The binder covers a surface of a glutaredoxin domain-containing protein where two neighboring features meet: a set of loops bearing small, largely nonpolar side chains, and a helix that mixes leucines with aspartates. The binder is an antibody Fv with a heavy chain (HC) and a light chain (LC), each numbered sequentially.

Target: MADIPIVYTLTVCPACDALRAAWKREGIEYEERRVDQSQDTLDEALDYADTVPIIIHPDGKVEVGFKGMTG

Starting design: VH: QVQLVQSGGGVVQPRRSLRLSCAASGFTFSSYDMHWVRQAPGKGLEWVAVITYDGGNTYYADSVKGRFTVSRDNSKNTLYLQMNSLRAEDTSVYYCARENGDGGSGYFILAMFDTWGQGTLVTVSS VL: QPVLTQPPSASGSPGQRVTISCSGSSSYSSKYRINWYQQLPGTAPKLLIYSNNNRPSGVPDRFSGSKSGTSASLAISGLQSEDEAVYYCAALQNVLTGSTVFGGGTKLTVL

The predicted pose of the binder on its target:
């Protein structure tokens, strides 16, 4: 099990782009799982939520959505 | 109130072109993916095309790919469908539809059309 | 290609409960989600149920959805004459493209 966050995303997704940009700037390492690249990945994400991004933290906390570009 | 108002339909001959318009009001148009869905007379619904919120990506049903172009002008809150090389089988009522979204904090994985225009009839006949 | 299959017609009398089925092809996972649309005569479709069993605001609670495996169902209890419409199920066809497949539609007649 990785000790970094797992993030479910779509390739074309404004909130996902905001997360990618913010976490790159902050140097936060994470494992991205794009739901548009495999049915299994999509099925995994749907067990958590109907929207992306979905952030799974190493401690098990789940966050849905990202507001890092709001202002 | 959220509203989609369509225009631009009519009767045309095969191999000609038409452009449909869909004017949006009551919501932040530039935050929503937009779709076209059509319905042939007496038949069911058929998905036609999508354009992403920013206009950066478009996708088409195989039946229209290469002939139809979806576009949007976010400064005018308007969605367009340019239909070229029209065929008799393109005869349909064309609906524009808004895909549900949360306005910027998340992006809905499952396409669900929460608002529809009133429909515009396109008849292709000789 | 995912296919959604619906019966072409259904009927019931006022006050009765009717169900409309929607069967997904076996090529999709059991976790795919179904939306339902109501199309009254001469009007645009209206979202009725989303993500299998959720009602948008303004949809009466006599409309309900369920899904088990590859089979989904729309139930209408307390049937009313204004429920006479065509009902479509729909699902995401391709996550990469965003394309959507619709069932063939079920014409509900209220006797």
């Amino acid at each position: 099990m990785a000790d970094i966050p797992i993030v479910y995303t779509l390739t074309v997704c404004p909130a996902c782009d905001a997360l990618r940009a913010a976490w790159k700037r902050e140097g936060i390492e994470y494992e991205e799982r794009r739901v548009d690249q495999s049915q299994d990945t999509l099925d995994e994400a749907l067990d958590y939520a109907d929207t992306v991004p979905i952030i799974i933290h190493p401690d098990g906390k789940v966050e849905v959505g990202f507001k890092g570009m709001t202002g | 109130q959220v509203q989609l108002v369509q225009s631009g339909g009519g009767v045309v001959q095969p191999r000609r072109s038409l452009r449909l318009s869909c004017a949006a009001s009551g919501f932040t148009f530039s935050s929503y993916d937009m779709h076209w869905v059509r319905q042939a007379p007496g038949k069911g619904l058929e998905w036609v095309a999508v354009i992403t919120y920013d206009g950066g990506n478009t996708y088409y049903a195989d039946s229209v790919k290469g002939r139809f172009t979806v576009s949007r002008d976010n400064s005018k809150n308007t969605l367009y469908l340019q239909m070229n090389s029209l065929r008799a089988e393109d005869t349909s009522v064309y609906y524009c539809a808004r895909e549900n979204g949360d306005g910027g904090s998340g992006y809905f994985i499952l396409a669900m059309f929460d608002t529809w225009g009133q429909g515009t009839l396109v008849t292709v006949s000789s | 290609q995912p296919v959604l299959t619906q019966p072409p017609s259904a009927s019931g009398s006022p006050g009765q409960r009717v169900t409309i089925s929607c069967s997904g092809s076996s090529s999709y996972s059991s976790k795919y989600r179904i939306n339902w649309y109501q199309q009254l005569p001469g009007t645009a479709p209206k979202l009725l149920i989303y993500s299998n069993n959720n009602r948008p605001s303004g949809v009466p609670d006599r409309f309900s959805g369920s899904k088990s495996g590859t089979s989904a169902s729309l139930a209408i209890s307390g049937l009313q004459s204004e429920d006479e419409a065509v009902y479509y199920c729909a699902a995401l066809q391709n996550v990469l493209t965003g394309s959507t497949v619709f069932g063939g539609g079920t014409k509900l007649t209220v006797l």

Every structure and outcome here is computed from models of the complex, and none is measured. Residues marked HC or LC belong to the binder, and all others to the target. Each round modifies the parent sequence, the best design so far.

At the start, HC CDR-H3 lies along target Asp50 to Val52, making backbone hydrogen bonds, while the LC meets the helix around Asp43 to Asp47.

The first round changes HC asparagine 57 to threonine, in CDR-H2, where the asparagine only grazes Val12. Placed in the parent sequence, this substitution is predicted to leave binding about where it was. The threonine finds no steady partner, and LC Val95 loses its contact with Val35. Position 57 seems peripheral, and the parent is kept.

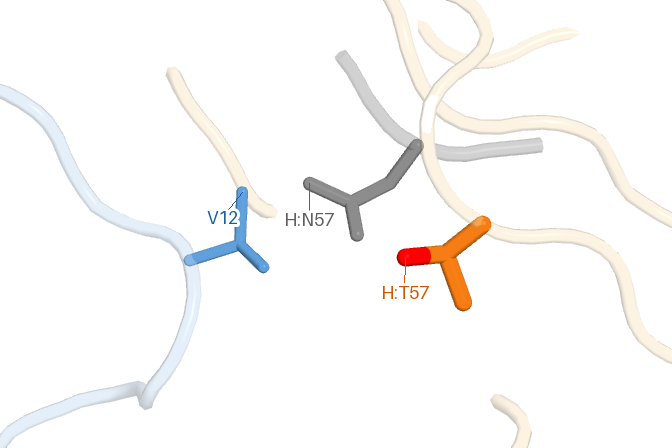
HC asparagine 57 to threonine near Val12, with the old side chain gray, the new one orange and target residues blue. These views use one predicted model apiece and draw its polar contacts as dashes; only those that persist from model to model count as bonds in the text.

Next come HC phenylalanine 108 to arginine and HC isoleucine 109 to histidine, in CDR-H3. The phenylalanine rests on Thr51, while the isoleucine packs along Asp50 to Val52 and pairs its backbone with Asp50. As a result of these substitutions, predicted affinity falls. The variant has no reliable placement on the target. Trading two hydrophobic side chains for polar ones may undo the packing, though neither can be blamed alone.

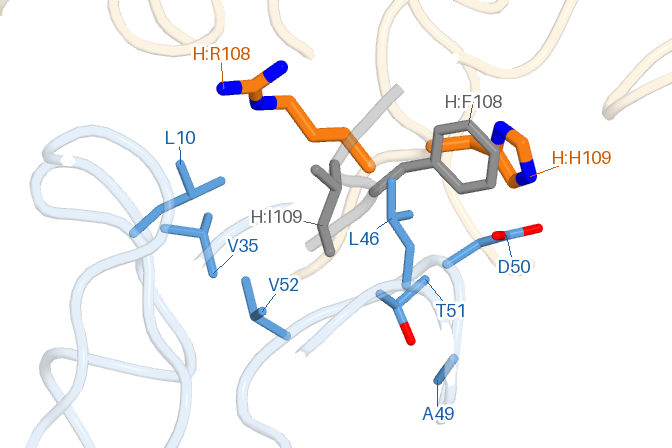
HC phenylalanine 108 to arginine and isoleucine 109 to histidine, beside Asp50, Thr51 and Val52.

The following round pairs HC tyrosine 107 to asparagine with LC serine 29 to leucine. The tyrosine packs against Leu10, Cys13 and Pro14 and shares a backbone hydrogen bond with Val52; the CDR-L1 serine hydrogen-bonds to Asp43. With both in place, modelled binding is weaker than for the parent, and the complex is uncertain. Asparagine offers less packing surface and leucine has no hydroxyl, so either could be responsible.

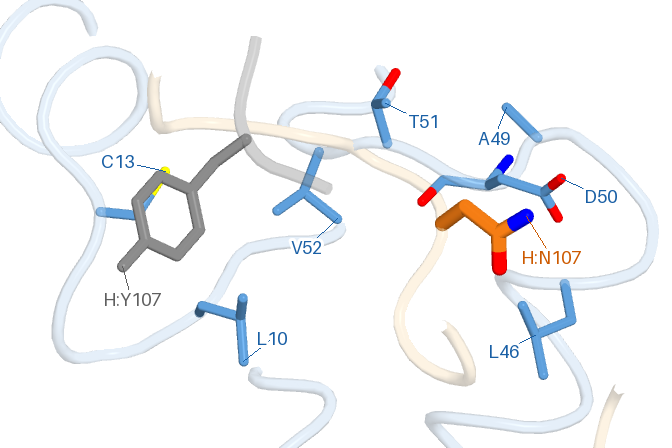
HC tyrosine 107 to asparagine, with Leu10, Cys13 and Val52.

HC threonine 52 to arginine now joins HC glycine 106 to aspartate. The CDR-H2 threonine packs on Val12, and the CDR-H3 glycine brushes Ala15, Val52 and Pro53. The model suggests that this binder plausibly binds worse, and it yields no dependable pose. Both substitutions put charge beside nonpolar residues, which may cost water contacts without offering a partner in return.

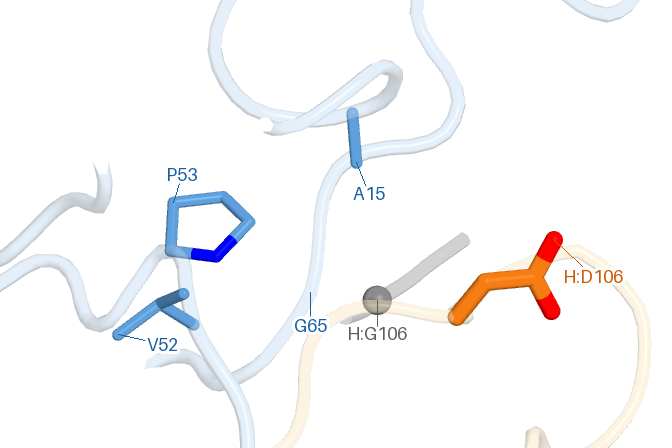
HC glycine 106 to aspartate, near Ala15, Val52 and Pro53.

HC asparagine 57 to tyrosine is then tried with LC lysine 31 to isoleucine. The asparagine lightly touches Val12, while the CDR-L1 lysine lies against Asp43 and Asp47 and forms a salt bridge with the latter. In the parent sequence, the pair shifts predicted binding unfavorably, leaving the docking unresolved. Losing a positive charge beside two aspartates is a likely cause, although the bulky tyrosine may contribute.

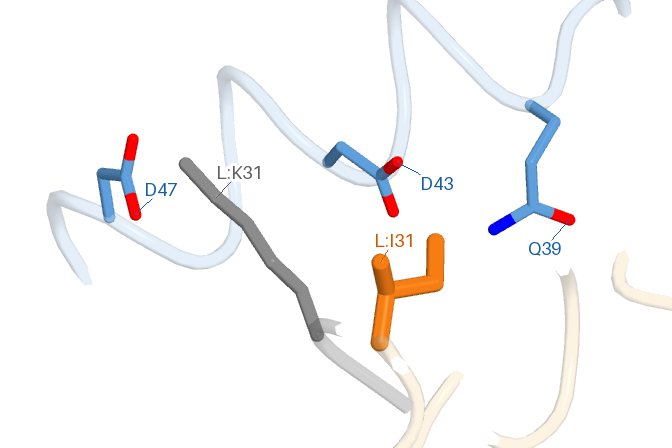
LC lysine 31 to isoleucine, facing Gln39, Asp43 and Asp47.

The next substitution is HC serine 105 to glutamate, at a CDR-H3 residue whose backbone hydrogen-bonds to that of Phe66. As a result, affinity is predicted to drop. No trustworthy pose emerges. Glutamate has the same backbone groups, so its length or charge presumably disturbs the loop's approach.

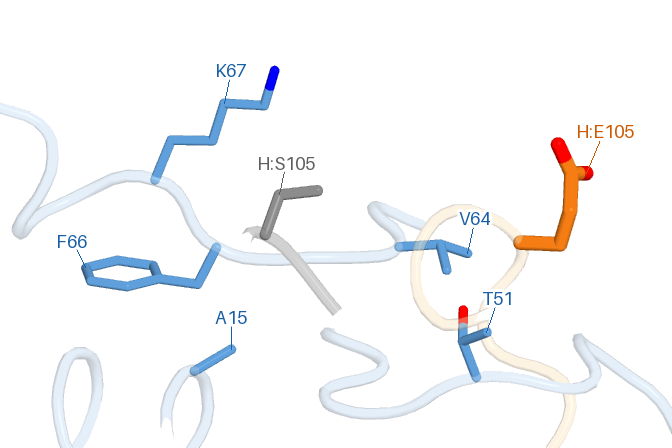
HC serine 105 to glutamate, with Ala15, Val64, Phe66 and Lys67.

Its neighbor follows, HC glycine 104 to glutamate, where the glycine just skims Ala15. With glutamate in place, expected binding is weaker than for the parent, and the model cannot settle the complex. So faint a contact explains little; the loop may need glycine's flexibility. The starting design remains the parent.

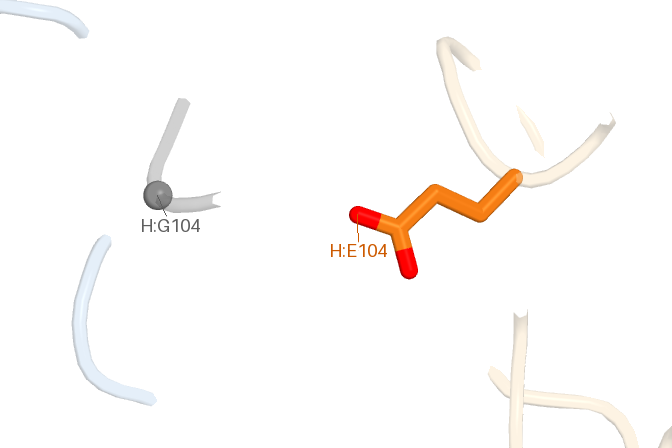
HC glycine 104 to glutamate, with no target residue close enough to draw.

HC glycine 106 to histidine is combined with HC phenylalanine 108 to tyrosine. The glycine sits loosely by Ala15, Val52 and Pro53, and the phenylalanine leans on Thr51. By prediction, this binder plausibly binds better, and it becomes the parent. HC His106 packs against Thr51, Val64 and Gly65 and hydrogen-bonds to the Val64 backbone, while HC Tyr108 retains Thr51. Elsewhere, HC Tyr53 gains a hydrogen bond to Asp17 and LC Lys31 loses its packing on Asp47. Histidine seems to fill unused space with a ring that both packs and bonds, but the two substitutions are not tested apart.

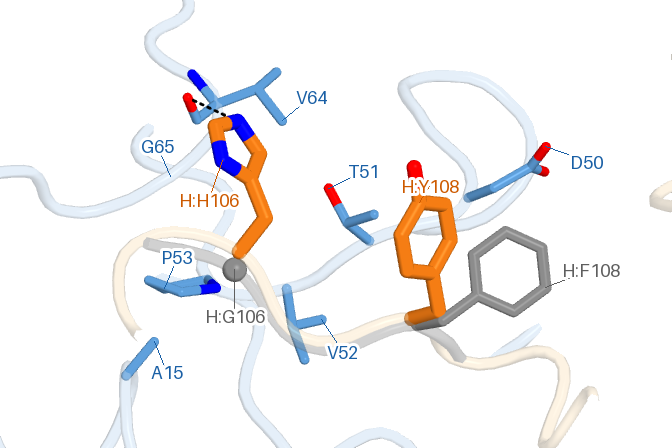
HC glycine 106 to histidine and phenylalanine 108 to tyrosine, around Thr51, Val64 and Gly65.

The next round makes HC histidine 106 to isoleucine and HC isoleucine 109 to tyrosine. The histidine has the contacts just described, and the isoleucine nestles among Leu46, Asp50, Thr51 and Val52. Placed in the parent sequence, these substitutions shift predicted binding sharply downward, with no credible pose. Isoleucine cannot make histidine's side-chain hydrogen bond, and tyrosine may be too large for the space at 109.

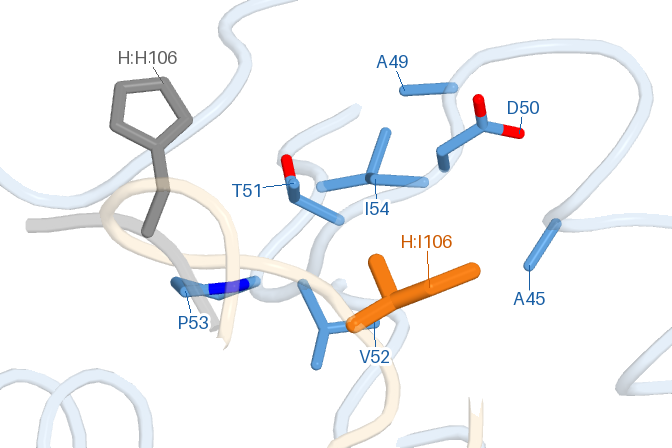
HC histidine 106 to isoleucine, near Thr51, Val52 and Pro53.

HC tyrosine 53 to histidine comes with HC leucine 110 to tryptophan. The CDR-H2 tyrosine touches Pro14 and bonds to Asp17, while the CDR-H3 leucine only just reaches Asp50. As a result of the pair, much predicted affinity is lost, and the binder's position is unclear. The shorter histidine may miss Asp17, or tryptophan may crowd the interface.

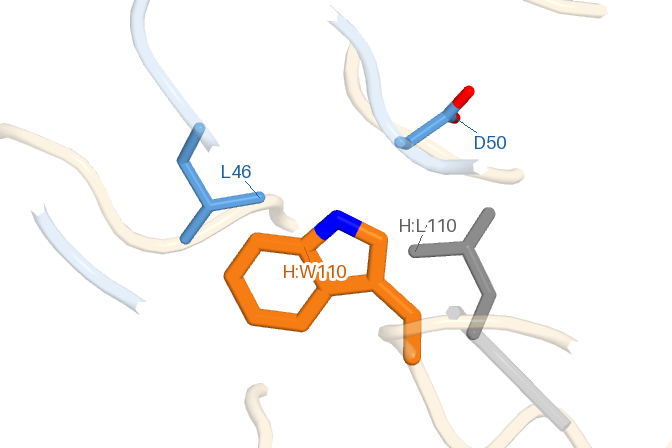
HC leucine 110 to tryptophan, beside Leu46 and Asp50.

Then come HC serine 105 to arginine and HC tyrosine 107 to methionine. The serine packs and bonds with Phe66; the tyrosine covers Leu10, Cys13, Pro14 and Val52. With these in place, computed binding is weaker than for the parent, which is again kept. The model gives no firm arrangement. Arginine, like glutamate earlier, may be too long for 105, and flexible methionine may be a poor stand-in for a flat ring.

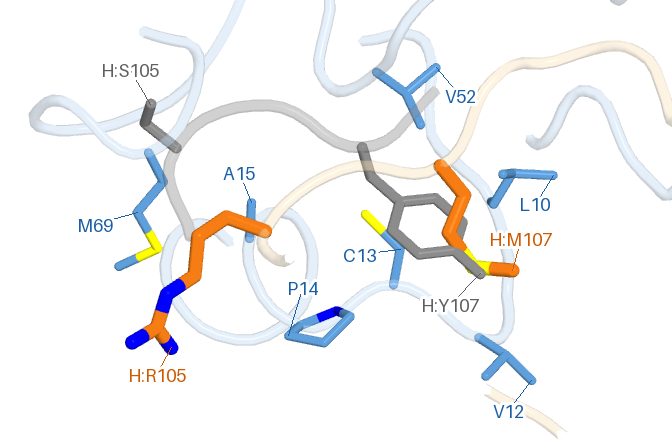
HC serine 105 to arginine and tyrosine 107 to methionine, with Leu10, Cys13, Pro14 and Val52.

HC glycine 101 to arginine alters a CDR-H3 residue with no steady target contact. The prediction is that this binder plausibly binds better, so it is carried forward. The arginine packs on Leu10, and the pose shifts. HC Ile109 gains Val35 and HC Leu110 gains Leu42, while HC Tyr53 leaves Pro14 and Asp17 to take over Val12 from HC Thr52. No salt bridge to the arginine appears, so the benefit probably comes from its long hydrocarbon stem and the reseating of the binder.

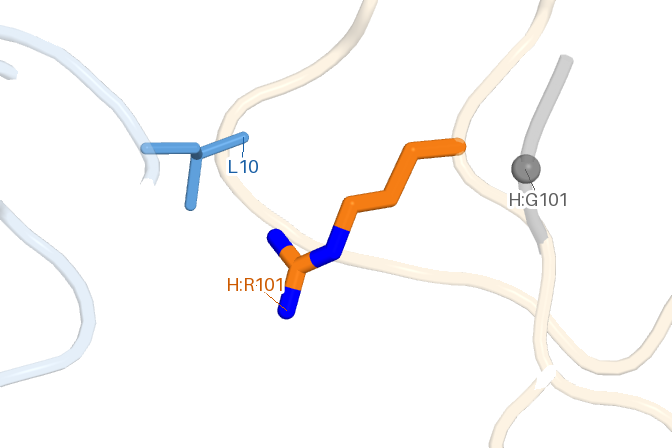
HC glycine 101 to arginine, next to Leu10.

HC tyrosine 107 to arginine is now paired with LC valine 95 to glycine. The tyrosine packs on Pro14 and Gly71, with backbone bonds to Val52 and Thr70; the CDR-L3 valine touches Asp36, Gln39 and Leu42. In the parent sequence, the pair shifts predicted binding very unfavorably. The arginine reaches Leu10, Val12, Cys13 and Val52 but loses Pro14 and the Thr70 bond, and the glycine offers only a backbone bond to Gln39. LC Tyr32 and LC Ser51 gain hydrogen bonds to Asp43 and Asp50, respectively. These additions apparently cannot make up for the ring, the valine or both.

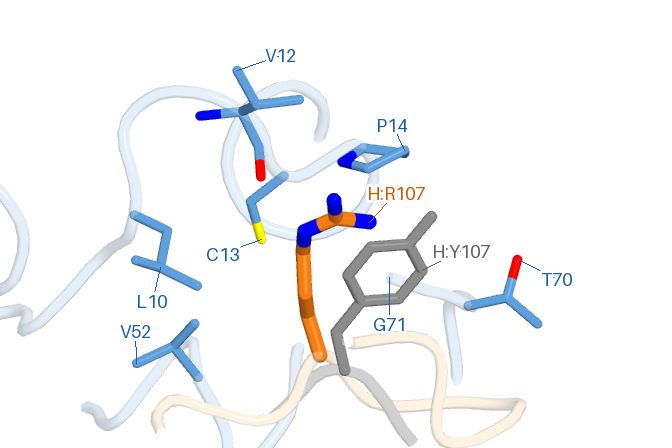
HC tyrosine 107 to arginine, among Leu10, Val12, Cys13, Pro14 and Thr70.

The next round makes LC glutamine 93 to aspartate and LC asparagine 94 to aspartate, at CDR-L3 positions without lasting target contacts. As a result, predicted affinity is gained, and this variant becomes the parent. Neither aspartate holds a contact either, so the interface does not explain the gain. An indirect effect on loop shape is possible.

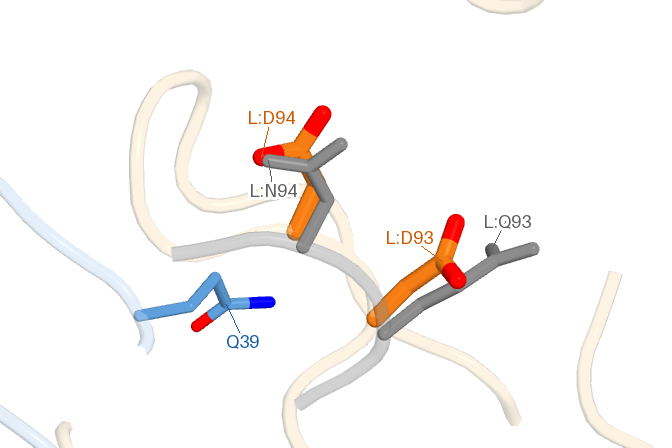
LC glutamine 93 to aspartate and asparagine 94 to aspartate, near Gln39.

HC tyrosine 107 to histidine is tried on its own. In this parent the tyrosine packs on Leu10, Cys13, Pro14 and Gly71 and hydrogen-bonds to the backbones of Val12, Val52 and Thr70. With histidine in place, modelled binding is far weaker. The smaller ring keeps Pro14, Gly71 and the Val52 bond but loses the rest, suggesting that tyrosine's reach and hydroxyl matter beyond aromatic character alone. The parent stands.

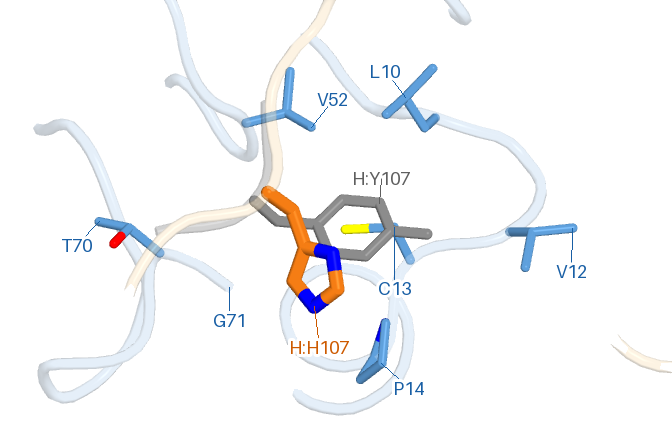
HC tyrosine 107 to histidine, with Leu10, Val12, Cys13, Pro14 and Thr70.

The best design overall carries HC Arg101, His106 and Tyr108 with LC Asp93 and Asp94. It is predicted to bind far better than the start, through a confidently modelled interface.

Final design: VH: QVQLVQSGGGVVQPRRSLRLSCAASGFTFSSYDMHWVRQAPGKGLEWVAVITYDGGNTYYADSVKGRFTVSRDNSKNTLYLQMNSLRAEDTSVYYCARENRDGGSHYYILAMFDTWGQGTLVTVSS VL: QPVLTQPPSASGSPGQRVTISCSGSSSYSSKYRINWYQQLPGTAPKLLIYSNNNRPSGVPDRFSGSKSGTSASLAISGLQSEDEAVYYCAALDDVLTGSTVFGGGTKLTVL

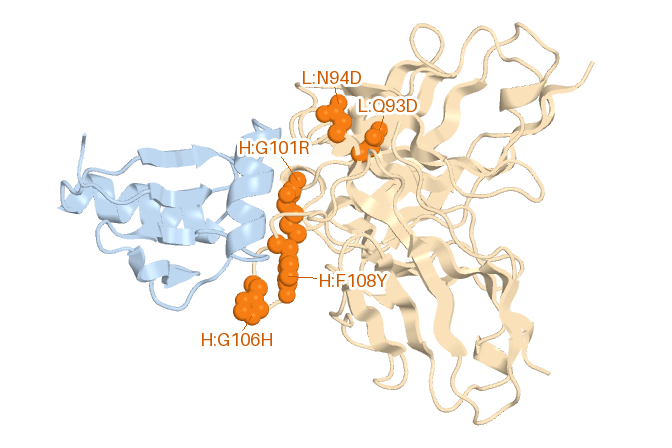
The final complex, with the target pale blue, the binder pale orange and side chains that differ from the start as orange spheres.

For this target, the predictions favor a CDR-H3 that pairs its backbone with Asp50, Val52 and Thr70 and packs closely on either side. They favor tyrosine at HC 107 against Leu10, Cys13 and Pro14, and a long arginine at HC 101 on Leu10. With less individual evidence, they support histidine at HC 106, now bonded to Thr70, an aromatic ring at HC 108 over Thr51, and aliphatic residues at HC 109 and 110 against Leu46. On the LC, the preferred model has positive Lys31 and Arg33 opposite Asp47 and Asp50, Tyr32 and Val95 on Leu42, and aspartates at 93 and 94 for reasons that remain unclear.

The predictions discourage replacing HC Tyr107 and putting glutamate at HC 104 or 105. More tentatively, since these changes come in pairs, they also discourage rings at HC 109, charge at HC 106 or 108, and removing the charge of LC Lys31.